Changing a nanobody against a viral terminase

A helical tyrosine, with a broad ring for packing and a hydroxyl for hydrogen bonding, is the most distinctive residue at this site on a terminase from a viral metagenome. All structures and binding effects here are computed, so experiments might show something different.

Target sequence: MQKIEERFLTLLRSNRLHAFYAAHRILDDIGTSVLYIAARELVSRARYLYITDTLEKAECANQMASQIVAVLDSRNQDVSELNADITKNLQMF

Starting nanobody: QVQLQESGGGLEQPGGSLRLSCATSGVTSDLNALGWYRQAPGKQRELVATFLGDWVIVYADFVEGRFTISRDNAKNTVYLQMNGLRPEDTAVYYCHAVRIDKVTRERTDYWGQGTQVTVSS

Folding the sequences together gives this model.
């Protein structure tokens, strides 16, 4: 895994708004497979935060997943399953 | 109103198995979450496993594939199958449900009375 991708994942794991902004700025430099895994993790984390923490944090994680999906979609990746899960999360929220 | 009643706890040896049951009653059709928490002595209550809505399942990391949550909608019952039990799984296990009002966004948590699970050699 490249160092920029390790930094990206570290930013996402902090679950802080300013770190998400930093991660957003480097999305174009991140590999497609890493982006997909990150989006999948954020969808799951949003569900975890929804039950164990606050709705605001859950929505924030889900929103970051949506931003990653937009990049994946621009790369012609199949995002239908991710989008369905993001939508399911929004319907729960 | 939602009422939750657990059963199936008990004493087991390490590596053993237990199946917990939670009977649900009242208005249960639109619960945002239904599942299990646990609380060990001196520790905070922690998520074990839960359904979110009808089919989404969340497990805590410590479960490591050892526990399986399931439900029988005809019986209004949610289950926790616990395999590979360890001494650190010793806790009171609580059935838990959440309702969030779609308009007001008010969260209501419902808790059962708890069932003791003890794992000792």
């Amino acid at each position: 895994m490249q160092k920029i991708e390790e930094r990206f994942l570290t930013l996402l794991r902090s679950n802080r708004l300013h770190a998400f902004y930093a991660a957003h700025r480097i999305l174009d430099d991140i590999g497609t497979s890493v982006l997909y895994i990150a989006a999948r993790e954020l969808v799951s984390r949003a569900r975890y935060l929804y039950i164990t923490d606050t709705l605001e944090k859950a929505e924030c994680a889900n929103q970051m997943a949506s931003q990653i999906v937009a990049v994946l979609d621009s790369r012609n990746q199949d995002v239908s399953e991710l989008n369905a899960d993001i939508t399911k999360n929004l319907q729960m929220f | 109103q939602v009422q939750l009643q657990e059963s199936g706890g008990g004493l087991e040896q390490p590596g053993g198995s237990l199946r917990l049951s939670c009977a649900t009653s009242g208005v249960t059709s639109d619960l945002n979450a239904l599942g299990w928490y646990r609380q060990a002595p001196g520790k905070q209550r922690e998520l074990v496993a839960t359904f979110l809505g009808d089919w989404v399942i969340v497990y805590a990391d410590f479960v490591e594939g050892r526990f399986t949550i399931s439900r029988d909608n005809a019986k209004n019952t949610v289950y926790l199958q616990m395999n590979g039990l360890r001494p650190e799984d010793t806790a009171v296990y609580y059935c838990h449900a959440v309702r969030i009002d779609k308009v007001t966004r008010e969260r209501t948590d419902y808790w059962g009375q708890g069932t003791q699970v003890t794992v000792s050699s």

Numbering runs sequentially along each chain and follows no antibody scheme. Each step changes the binder, starting from the running best, which at first is the starting design.

1. Q: The starting design has no reliable placement on the target, so R105 in its CDR3 loop has no known partner. What does R to S at position 105 do?
A: Computed binding goes down. The serine variant also lacks a reliable placement, so no contact explains the loss.

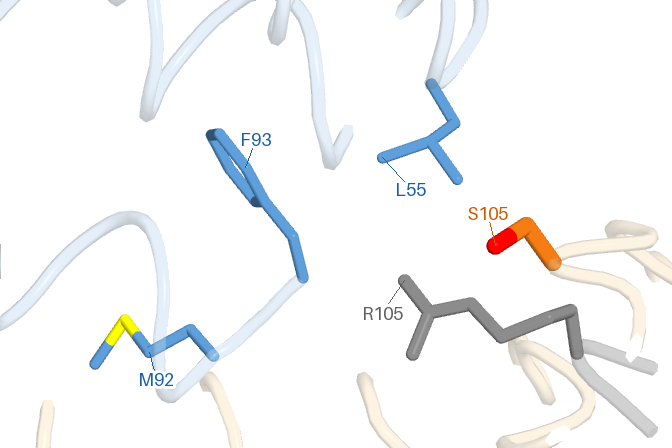
R to S at position 105, with the old side chain gray, the new one orange, and target L55, M92 and F93 blue. Throughout, dashed lines are the polar contacts of just the one model drawn; only those that persist from model to model count as bonds in the text.

2. Q: How does R to V at position 105, a small, branched, nonpolar replacement, compare with the running best?
A: It scores below. The pose remains uncertain, and valine, like serine, gives up both reach and charge.

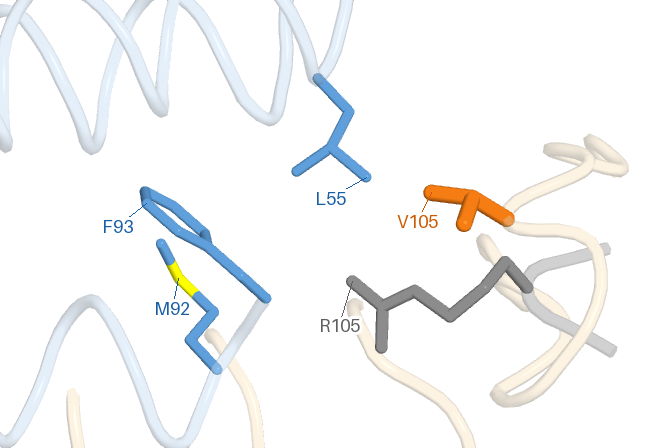
R to V at position 105, with target L55, M92 and F93.

3. Q: In CDR2, L to D at position 52 and V to K at position 56 replace two nonpolar residues whose partners are unknown. What follows?
A: The pair lowers computed binding, with no trustworthy pose. Charge may be unwelcome at either position, but the effects cannot be separated.

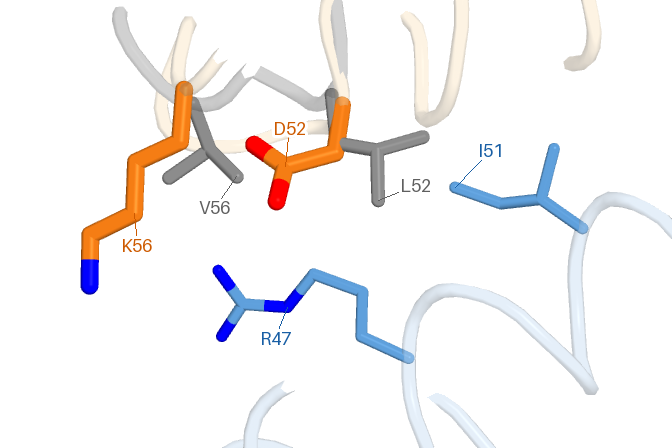
L to D at position 52 and V to K at position 56, with target R47 and I51, the old binder overlaid on the new pose.

4. Q: Binder R107, another CDR3 arginine, has no assignable contacts. What comes of R to Y at position 107?
A: The variant scores below the running best. Its placement is too uncertain to show why.

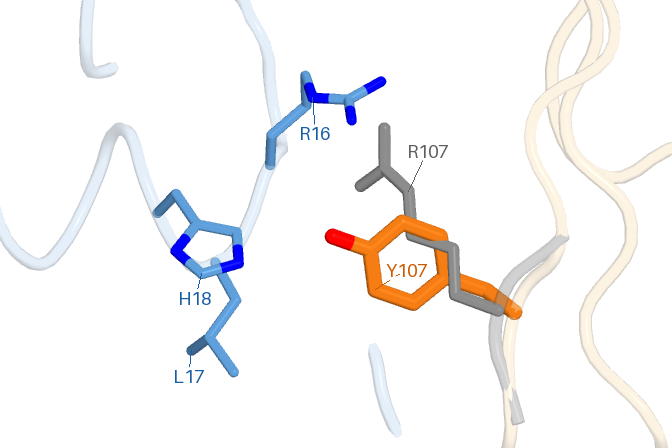
R to Y at position 107, with target R16, L17 and H18, the old binder overlaid on the new pose.

5. Q: What happens with the same aromatic swap nearby, R to Y at position 105?
A: Computed binding falls, and the pose stays unresolved. Bulk alone apparently cannot replace this arginine.

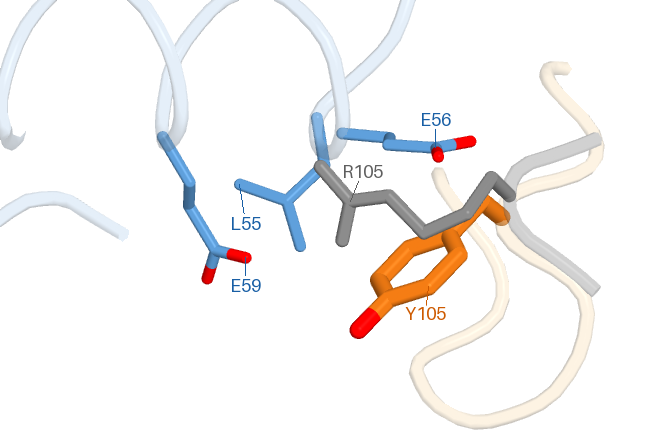
R to Y at position 105, with target L55, E56 and E59, the old binder overlaid on the new pose.

6. Q: R to D at position 105 reverses the charge. Which way does computed binding move?
A: It goes down. No dependable contacts emerge, and since neutral replacements also lose, the negative charge need not be the cause.

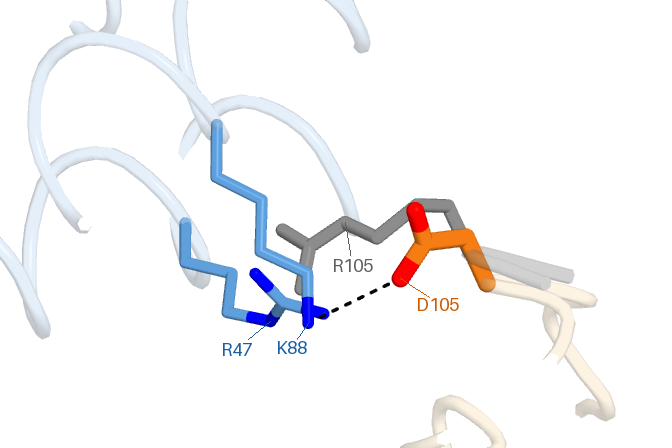
R to D at position 105, with target R47 and K88, the old binder overlaid on the new pose.

7. Q: L to R at position 52 adds a charge to CDR2, while R to M at position 105 removes one from CDR3. How does the pair fare?
A: It scores below the running best. Without a settled pose, neither change can be singled out.

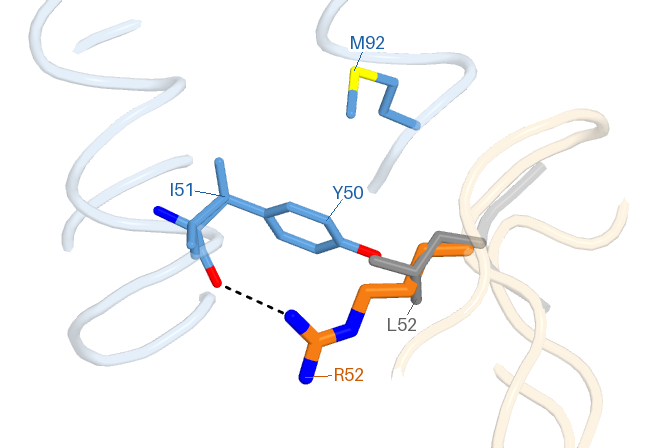
L to R at position 52, with target Y50, I51 and M92, the old binder overlaid on the new pose.

8. Q: N to Y at position 32, in CDR1, and L to F at position 52 add rings where no contacts are established. What is the result?
A: Computed binding drops. The extra aromatic surface brings no convincing placement, and the cause remains open.

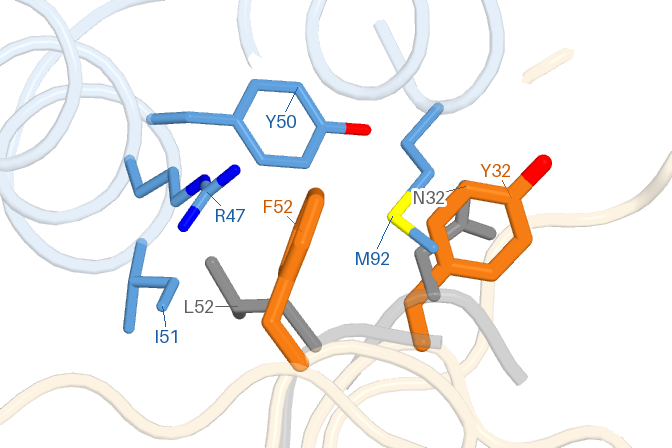
L to F at position 52 and N to Y at position 32, with target R47, Y50, I51 and M92.

9. Q: R to N at position 105 offers a short, neutral hydrogen-bonding group. How does it score?
A: Below the running best, with the pose still in doubt. The replacements so far suggest that arginine's length, charge or both matter here.

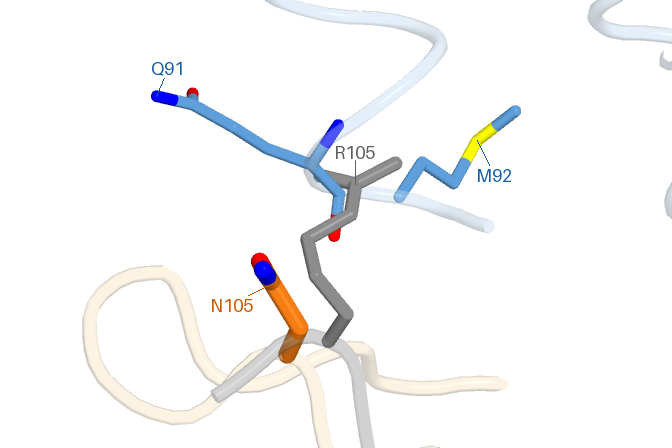
R to N at position 105, with target Q91 and M92, the old binder overlaid on the new pose.

10. Q: I to F at position 100 and R to L at position 107, neither with known partners, make CDR3 more hydrophobic. What is the effect?
A: Computed binding goes down, with no reliable contacts to explain it. Losing binder R107 may contribute, as in step 4.

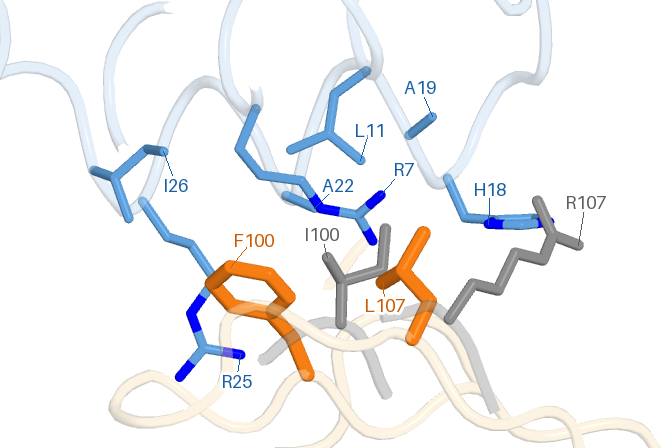
R to L at position 107 and I to F at position 100, with target residues including H18, A22 and I26, the old binder overlaid on the new pose.

11. Q: G to D at position 53 gives an acidic side chain to a CDR2 glycine with no known contact. What does that do?
A: Computed binding is about level, and the placement remains uncertain. The starting design is still the running best.

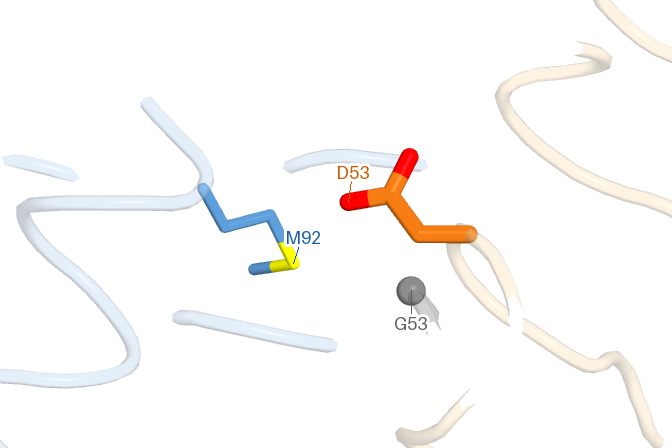
G to D at position 53, with target M92.

12. Q: W to E at position 55 puts an acid in place of a bulky CDR2 ring with no known contact. What does that do?
A: Computed binding goes up, and the change is kept. The binder now has a credible pose, in which its E55 forms a salt bridge with target K88. That charge pair may help position the loop, though removing tryptophan could also matter.

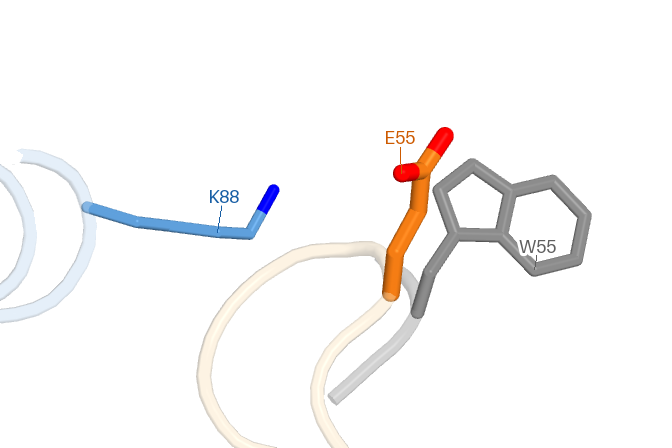
W to E at position 55, with target K88.

13. Q: Binder L52 rests against target R47, Y50, I51 and M92, while binder H96, in CDR3, only grazes target I51. What follows from L to I at position 52 with H to P at position 96?
A: The pair scores below the running best, and the pose becomes unreliable again. Proline restricts the backbone and lacks an amide hydrogen, so it may distort the base of CDR3, but this step alone cannot assign blame.

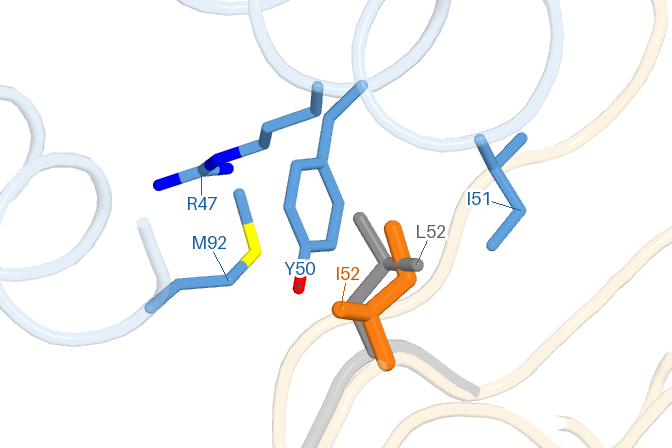
L to I at position 52, with target R47, Y50, I51 and M92.

14. Q: L to I at position 52 now comes with R to Y at position 99, a CDR3 residue with no persistent target contact. How does this pairing compare?
A: It roughly ties with the running best and is not kept. Binder I52 touches the same residues as the leucine, and binder Y99 finds no lasting partner. Isoleucine therefore seems tolerated, which points toward proline as the problem in step 13.

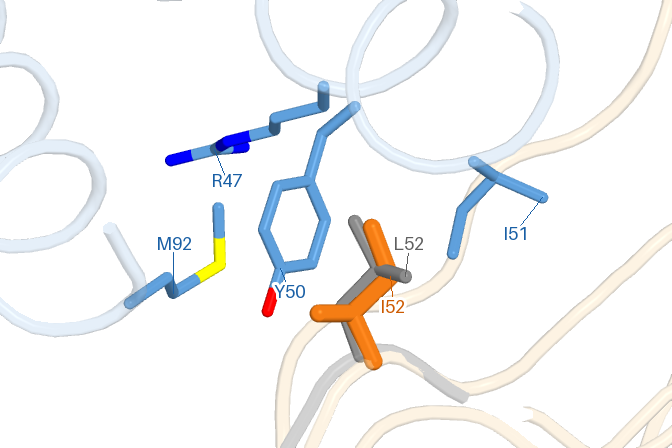
L to I at position 52, with target R47, Y50, I51 and M92.

15. Q: Binder R105 hydrogen-bonds to the backbone of target F93. What does R to M at position 105 do by itself?
A: Computed binding goes down sharply, and the binder loses its defined placement. Methionine keeps much of arginine's length but lacks its charged, hydrogen-donating tip. That tip is probably what counts, consistent with every earlier replacement here.

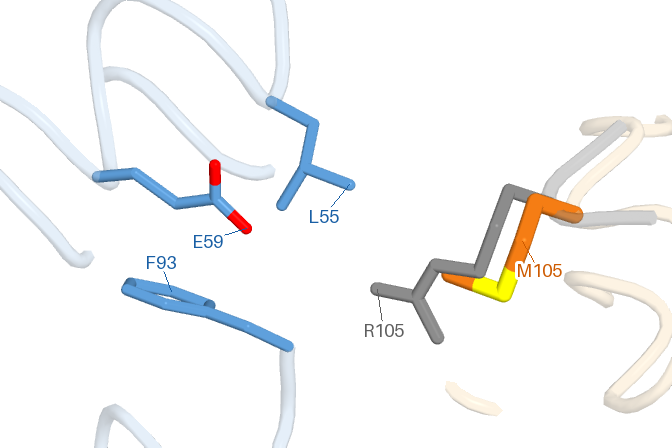
R to M at position 105, with target L55, E59 and F93.

16. Q: Binder I100 lies against target Y50. What comes of I to Y at position 100?
A: The variant scores above the running best and replaces it. Binder Y100 still meets target Y50, adds a hydrogen bond to its backbone, and reaches target L55. A ring tipped with a hydroxyl seems to suit this mix of nonpolar side chains and accessible backbone, even though binder V58 loses its contact with target R47.

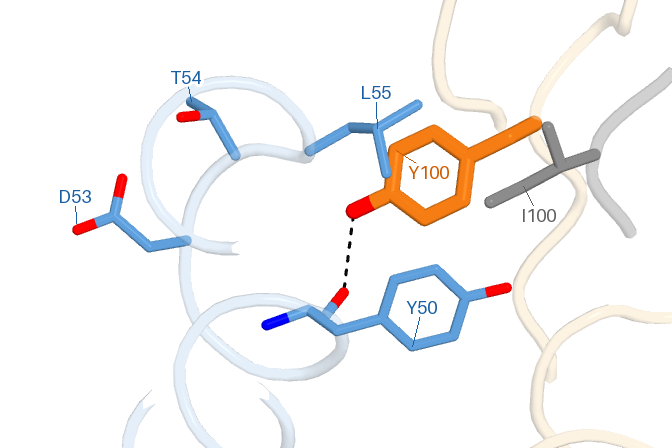
I to Y at position 100, with target Y50, D53, T54 and L55.

17. Q: Binder A33, in CDR1, just brushes target I51, and binder L52 now touches target R47, Y50 and M92. What happens with A to V at position 33 and L to I at position 52?
A: Computed binding rises, and both changes carry forward. Binder V33 sits against target Y50 and I51, while binder I52 adds target I51 to the leucine's contacts. Elsewhere, binder V58 meets target I51 and binder R107 meets target D53. The branched side chains probably fill space around this hydrophobic patch. Step 14 hints that valine matters more, but neither change is tested alone.

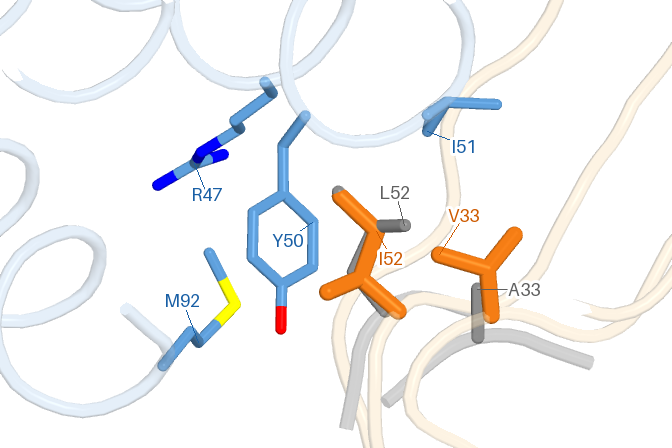
L to I at position 52 and A to V at position 33, with target R47, Y50, I51 and M92.

18. Q: In CDR2, binder T50 touches target I51, and binder V56 lies against target R47, K88 and M92. How do T to S at position 50 and V to Y at position 56 fare?
A: Together they score above the running best and are kept. Binder S50 still touches target I51, and binder Y56 retains valine's partners while adding a hydrogen bond to target R47. The binder's framework residue L47 also gains contact with target T52. Tyrosine may suit these long side chains, and the smaller serine may allow a closer fit, but the credit cannot be divided.

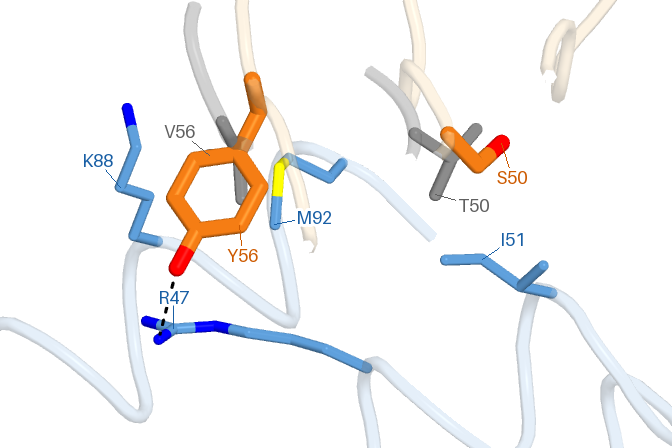
V to Y at position 56 and T to S at position 50, with target R47, I51, K88 and M92.

The design from step 18 is the best overall, with computed binding far above the start and a confidently predicted interface. It carries A to V at position 33, T to S at 50, L to I at 52, W to E at 55, V to Y at 56 and I to Y at 100.

Final nanobody: QVQLQESGGGLEQPGGSLRLSCATSGVTSDLNVLGWYRQAPGKQRELVASFIGDEYIVYADFVEGRFTISRDNAKNTVYLQMNGLRPEDTAVYYCHAVRYDKVTRERTDYWGQGTQVTVSS

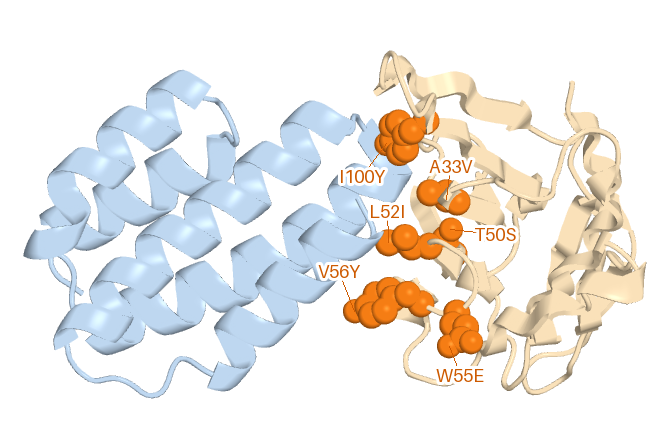
The whole final complex, with the target pale blue, the binder pale orange, and side chains that differ from the start as orange spheres.

The predictions favor a binder that packs closely around target Y50 and I51. Branched, nonpolar side chains at binder positions 33, 52 and 58 cover this patch, supported by binder L47 and a small S50, while binder N32 hydrogen-bonds to target Y50. On either side, the predictions favor tyrosines that both pack and hydrogen-bond: binder Y100 at the backbone of target Y50, and binder Y56 at target R47.

They also favor keeping the arginines at binder positions 105 and 107. In the final model, R105 lies against target L55 and forms a salt bridge with target E59, while R107 hydrogen-bonds to the backbone of target Y50, I51 and D53. Glutamate is preferred to tryptophan at binder position 55, although its salt bridge with target K88 is not among the final contacts.

The clearest thing to avoid is replacing binder R105, followed by R107. Proline at binder position 96, charges at 52 or 56, and aromatic rings at 32 and 52 also accompany lower computed binding, though only in paired changes that leave their separate effects uncertain.